Biochemist: An arginine on a strand stands out among the helices and loops of this site. The target is an IS110 family transposase from Gammaproteobacteria, possibly just one domain, and the binder is a 76-residue minibinder.

Target: MPSVIGIDIAKHTFDLAALQPNCKYRTKAKLANDKAGFAVLRDWLNKHSEPGAWVVMEATGIHHEALAEWLLEQGYRVCVLNPAQIAHYARSQLQRVKTDKVDAKLIAEYGERHQDELRPWQPEPRAVKR

Starting binder: DARAAWARYLDELEREGRLSRADRPFLEYMLEMGIRRGAREFLASPAFRRQVAGAGIGPDSPEYREIVRLIRAAAQ

A model of the two together, with the target as the first chain:
């Protein structure tokens, strides 16, 4: 069964959350936003995710691009949300969630609830950049 | 051309219920991965296996064989 992994990514680290079959989240925090942390994420995904699972994150300037591209090259399904989308969702959930802070759980929840509306992120075609 | 043949095949799979609308964009990207990496390397990779498995396309299926054929043709 497909699952959704939410990733809250910052300049130097990222956190992840995934909804388990028992409706509780499995989380992991403070993975390095570099090749070492990407390898940890890959091992985690191999253990805990389905082949068709979505990896969902929020655009954070350029800080998400290396991870997003790396995940695509590994064959994962990647969605990069507009910050306004996730912020609006967070505000709509204030009564239930008690905060409008965006974290990996909230991103994963958004992805689960809107799975049919997720759009794949793809890098620009590999064109001459010089 | 190869991209048109790919798109037509994906249209066929979707019409036949063998490819979900949600899965289709990932198969579209799969062709570009094959072209960029070269067919031999890509088709042998865990990434290829993960993507076809995620779309429910088994390795013994005619869909799998046609996908492999089309990627090889496009990556020439």
């Amino acid at each position: 069964m497909p699952s959704v992994i939410g990733i809250d990514i910052a300049k130097h680290t990222f956190d992840l959350a995934a909804l388990q079959p028992n409706c509780k989240y499995r989380t992991k925090a403070k993975l390095a936003n570099d090749k070492a942390g990407f390898a940890v994420l890959r091992d985690w995904l191999n253990k805990h995710s389905e082949p068709g699972a979505w990896v969902v994150m929020e655009a954070t300037g350029i800080h998400h691009e290396a991870l997003a591209e790396w995940l695509l090259e590994q064959g994962y399904r990647v969605c990069v949300l507009n910050p306004a989308q996730i912020a609006h969702y967070a505000r709509s959930q204030l009564q239930r969630v008690k905060t409008d802070k965006v974290d990996a759980k909230l991103i994963a929840e958004y992805g689960e609830r809107h799975q049919d509306e997720l759009r794949p992120w793809q890098p620009e075609p590999r064109a001459v950049k010089r | 051309d190869a991209r048109a043949a790919w798109a037509r095949y994906l249209d066929e799979l979707e019409r036949e219920g063998r490819l979900s609308r949600a899965d289709r964009p990932f198969l579209e990207y799969m062709l570009e991965m094959g072209i960029r990496r070269g067919a031999r390397e890509f088709l042998a990779s865990p990434a290829f296996r993960r993507q076809v498995a995620g779309a429910g396309i088994g390795p013994d299926s005619p869909e799998y064989r046609e996908i492999v054929r089309l990627i090889r043709a496009a990556a020439q």

How do they meet?

Structural biologist: Every effect I describe rests on a computed assessment of a predicted interface, so neither structures nor outcomes are measured. That arginine, target R77, forms a salt bridge with D23 on binder helix 2. Along that helix, F26 lies against target W54, R77 and P120, while M33, R36 and R37 gather around target E73. From binder helix 4, R50 reaches target N46, P51 and the stretch from Q74 to Y76.

Biochemist: With that binder as the baseline, what do F26Y and Q51F do?

Structural biologist: The modelled interface improves. Y26 keeps target R77 and P120, trades W54 for L72, and hydrogen-bonds to the target's G75 backbone, plausibly through its new hydroxyl. F51 touches target L72 as well as G75. The pose shifts and D23 loses its salt bridge. I cannot credit either replacement alone, and both enter the baseline.

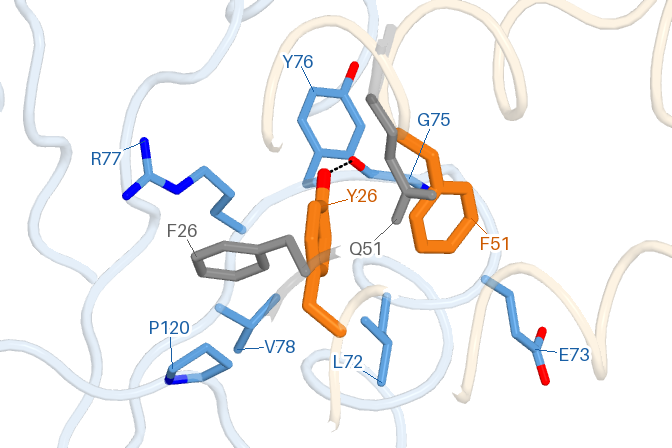
F26Y and Q51F near target L72, G75, R77 and P120, with old side chains gray, new ones orange and target residues blue. Throughout, dashed lines are the polar contacts of just the one model drawn; the description keeps to bonds found in a majority of the models.

Biochemist: What about L27H, M33L and G54A?

Structural biologist: Predicted affinity increases. A54 rests against target G52 and R77, which glycine only grazed, so its methyl may fill a small gap. L33 meets target E73 as methionine did, and position 27 has no lasting contact either way. Binder Y29 and R37 gain hydrogen bonds to target E73, and M30 reaches target G75 as F51 eases off it. The replacements carry forward together, with their separate shares unknown.

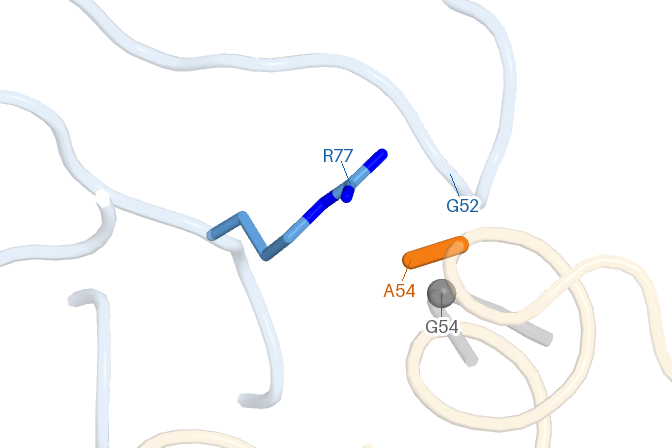
G54A beside target G52 and R77.

Biochemist: How does the mutant with D23P and F51L fare?

Structural biologist: The modelled interaction gets much weaker, and no reliable pose emerges. In this baseline D23 again pairs with target R77. Proline removes that charge and may disturb helix 2. F51 only brushes target G75, but its replacement could matter too.

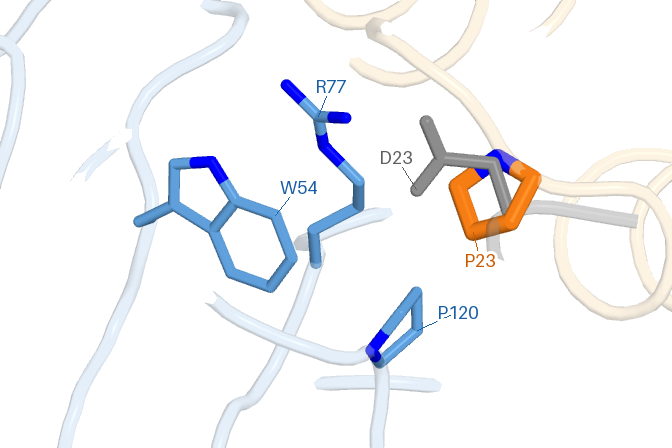
D23P overlaid on the baseline pose, with target W54, R77 and P120.

Biochemist: And Y26V with F51Q?

Structural biologist: Predicted affinity decreases sharply, leaving the binder's placement uncertain. Valine is probably too short to cover tyrosine's patch of target L72, Y76, R77 and P120, and its side chain cannot hydrogen-bond. Position 51 loses its ring at the same time.

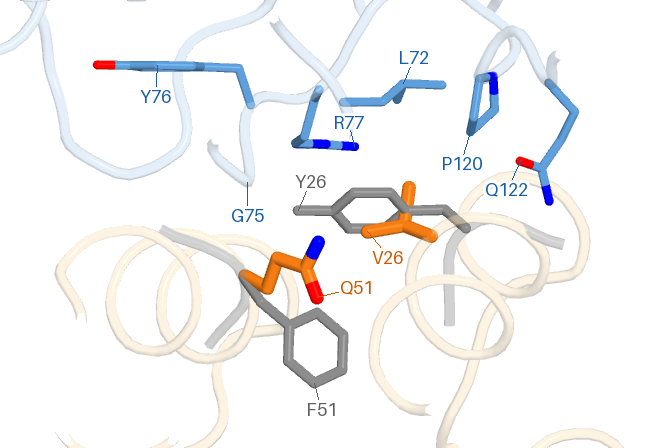
Y26V and F51Q near target L72, G75, Y76, R77 and P120.

Biochemist: What happens with D23E, R37K and R50E?

Structural biologist: The modelled interface deteriorates severely, with no trustworthy arrangement to inspect. D23E and R37K preserve charge but alter reach toward target R77 and E73. R50E reverses a charge and removes the arginine that hydrogen-bonds to target N46, Y76 and the Q74 backbone, making it my main suspect.

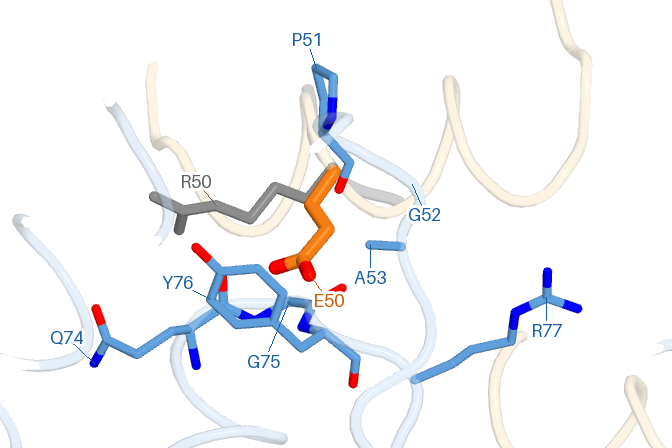
R50E superimposed on the baseline pose, near target P51, Q74, G75 and Y76.

Biochemist: What comes of Y26H, R50K and F51E?

Structural biologist: A large decrease in predicted affinity, without a dependable pose. Lysine keeps the charge at 50 but lacks arginine's broad hydrogen-bonding group. Histidine may not reach the target's G75 backbone, and glutamate puts a charge in place of a nonpolar ring. Any of these could contribute.

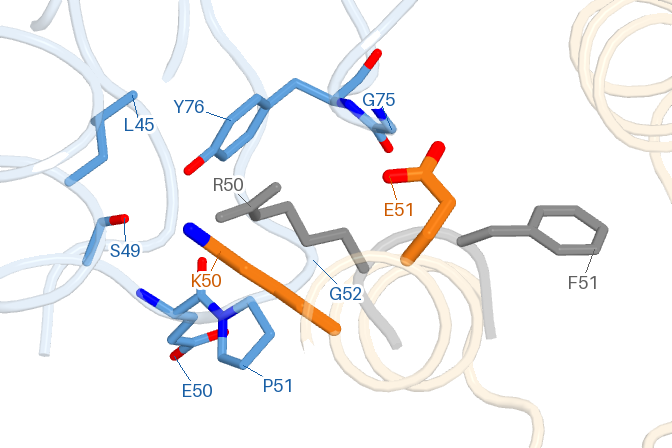
R50K and F51E laid onto the baseline pose, near target P51, G52, G75 and Y76.

Biochemist: How about R50F and A54R?

Structural biologist: The modelled interaction becomes far weaker, and the docking is unresolved. Phenylalanine cannot supply R50's side-chain hydrogen bonds. Arginine at 54 would bring bulk and positive charge beside target R77, which may be unfavorable.

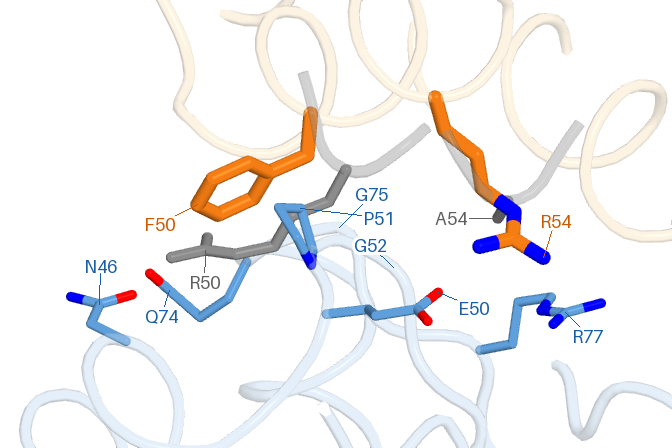
R50F and A54R with target N46, P51, G52 and R77.

Biochemist: What does the mutant with A5E, W6Y, A22I and Y26F show?

Structural biologist: The modelled interface deteriorates greatly. Positions 5 and 6, on helix 1, make no steady target contact, while I22 settles against target R119, which alanine barely reached. F26 retains the ring's packing but loses the hydrogen bond to target G75. Binder Y29 and R37 also lose hydrogen bonds to target E73. This fits a role for the Y26 hydroxyl without isolating it.

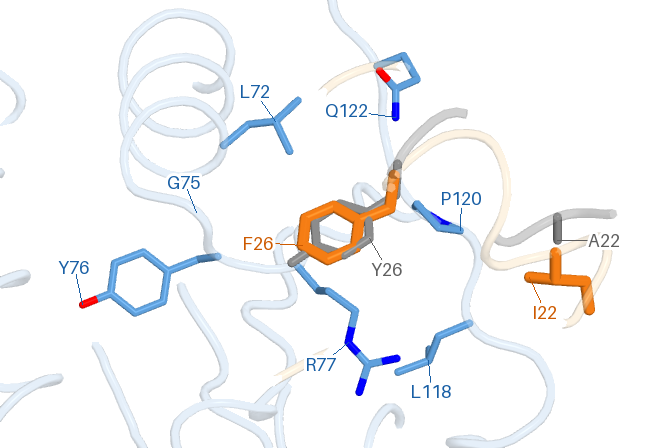
Y26F and A22I near target L72, G75, R77, L118 and P120.

Biochemist: And D23N with Y29N?

Structural biologist: Predicted affinity decreases. N23 hydrogen-bonds to target R77 in place of the salt bridge. N29 still touches target L72, but gives up P123 and E73 for a bond to the target's W121 backbone. Although binder E28 gains a bond to target Q122, the new polar contacts apparently do not repay the lost charge pairing and packing.

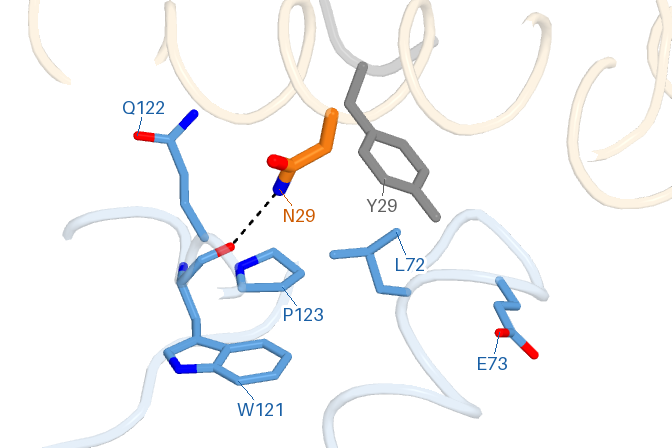
Y29N among target L72, E73, W121, Q122 and P123.

Biochemist: What follows from Y29R, R49Q and F51L?

Structural biologist: A much weaker modelled interaction, with no convincing placement. Arginine may be a poor substitute for Y29's ring against target L72 and P123, even with target E73 nearby. Binder R49 and F51 only skim the target, so contacts say little about their part.

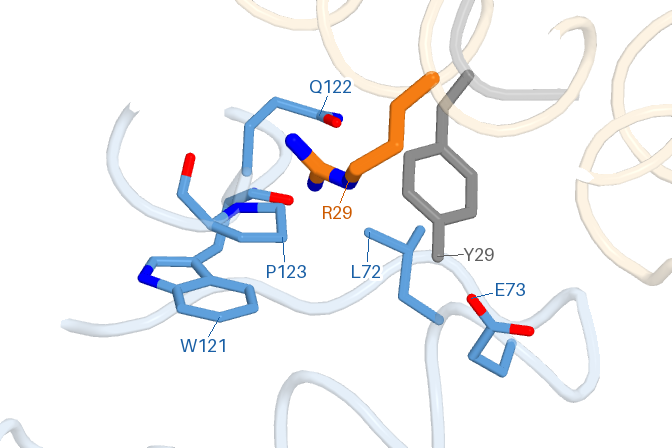
Y29R overlaid on the baseline pose, with target L72, E73 and P123.

Biochemist: What about Y26W and L33W?

Structural biologist: Predicted affinity decreases steeply, and the binder finds no clear position. Tryptophan at 26 is aromatic but cannot place a donor where tyrosine does. At 33 it is much bulkier than the leucine lying against target E73, so crowding is plausible at either position.

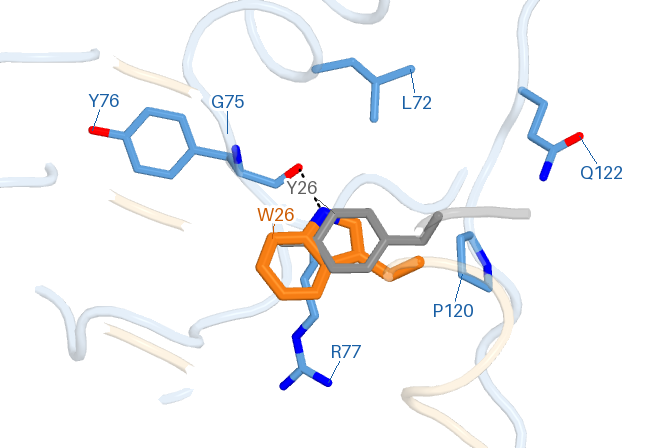
Y26W beside target L72, G75, Y76, R77 and P120.

Biochemist: How do F51Y and A54H compare with the baseline?

Structural biologist: The modelled interface deteriorates markedly. Y51 grazes target G75, as phenylalanine did. H54 keeps alanine's packing on target G52 and R77 and even adds hydrogen bonds to them. However, binder Y29 loses its bond to target E73, M30 leaves target G75, and R50 leaves target P51. A local gain may come at the cost of the wider fit.

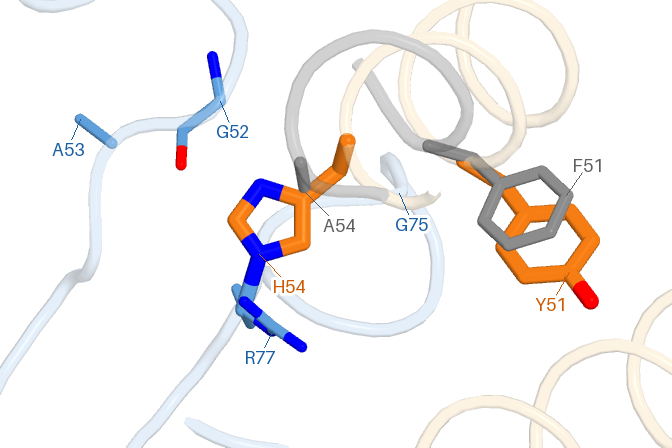
A54H and F51Y near target G52, A53, G75 and R77.

Biochemist: And the mutant with W6Y, E16S, R21P and A55L?

Structural biologist: The modelled interaction gets stronger, and this becomes the baseline. L55, on helix 4, just reaches target R77, where alanine had no steady contact, and binder M30 gains packing on target L72. Positions 6, 16 and 21 stay off the interface. These small contact changes do not clearly explain the result.

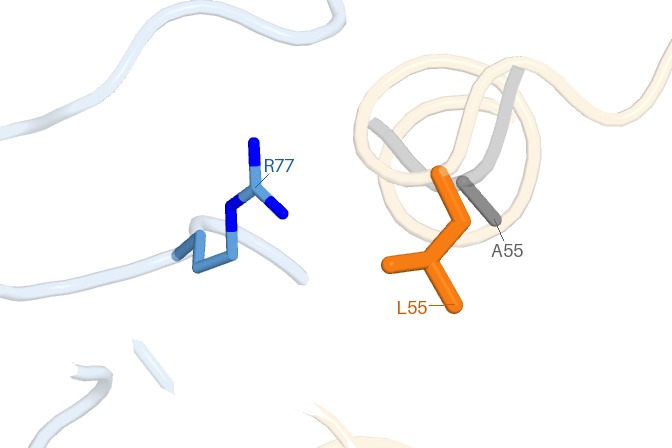
A55L beside target R77.

Biochemist: What do D23Q, P25E and Y26L do?

Structural biologist: Predicted affinity decreases greatly, and no pose is credible. Glutamine cannot form the salt bridge to target R77, glutamate replaces a proline resting on target Q122, and leucine lacks both tyrosine's ring and its hydroxyl. These neighboring losses may compound each other.

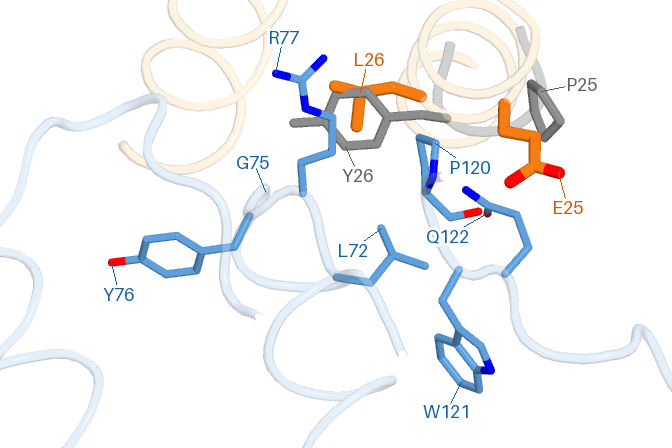
Y26L and P25E superimposed on the baseline pose, near target G75, R77, P120 and Q122.

Biochemist: What happens with D23G, L33I, A47N and F51Y?

Structural biologist: The modelled interface deteriorates badly, leaving the pose in doubt. Glycine removes the charge partner of target R77, and glycine, isoleucine and asparagine all favor helices less than the residues they replace. That could unsettle binder positions 33 and 47 against target E73 and Q74. The share of F51Y is unknown.

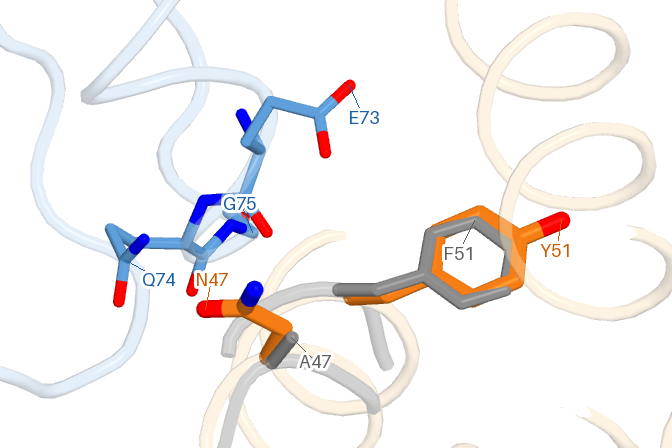
A47N and F51Y laid onto the baseline pose, with target E73, Q74 and G75.

Biochemist: How about M30F, L33M and F51K?

Structural biologist: The modelled interaction gets far weaker, with no reliable geometry. A rigid ring may not fit where flexible M30 meets target L72 and G75, and lysine brings charge to a nonpolar position. Methionine at 33 touched target E73 in earlier designs, so it seems a less likely cause.

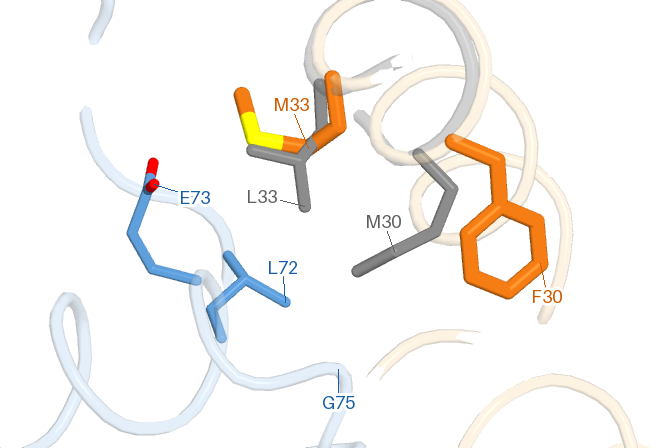
L33M and M30F overlaid on the baseline pose, with target L72, E73 and G75.

Biochemist: Which design is best overall?

Structural biologist: The one carrying W6Y, E16S, R21P, F26Y, L27H, M33L, Q51F, G54A and A55L. Its modelled interface improves greatly over the start and is predicted with confidence.

Final binder: DARAAYARYLDELERSGRLSPADRPYHEYMLELGIRRGAREFLASPAFRRFVAALGIGPDSPEYREIVRLIRAAAQ

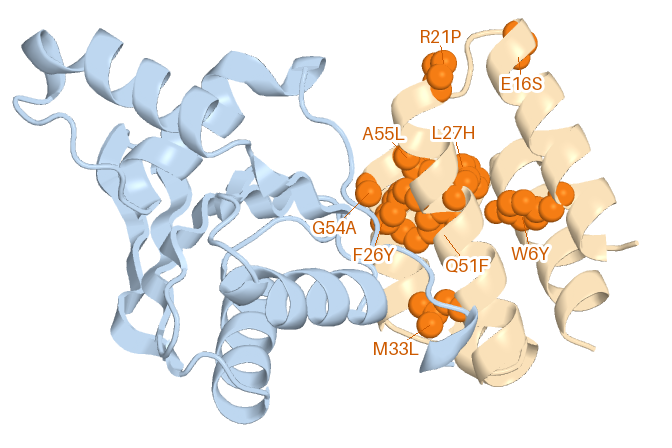
The whole final complex, with the target pale blue, the binder pale orange and side chains that differ from the start as orange spheres.

Biochemist: So what does this target want from a binder?

Structural biologist: The predictions favor two helices gathered around the target's stretch from L72 to R77. On helix 2, they favor tyrosine at 26, for both packing and a bond to the target's G75 backbone, and aspartate at 23 opposite target R77. Binder Y29 and M30 cover target L72, while L33 and the arginines at 36 and 37 surround target E73. On helix 4, they favor arginine at 50 for its hydrogen bonds, small alanines at 47 and 54, and phenylalanine at 51, though its slight contact does not explain why.

They argue against removing the charge at 23, changing the tyrosines at 26 and 29, replacing R50, or adding bulk at 30, 33 or 54, even when new hydrogen bonds appear. Since every mutant combines replacements, each of these preferences remains an inference.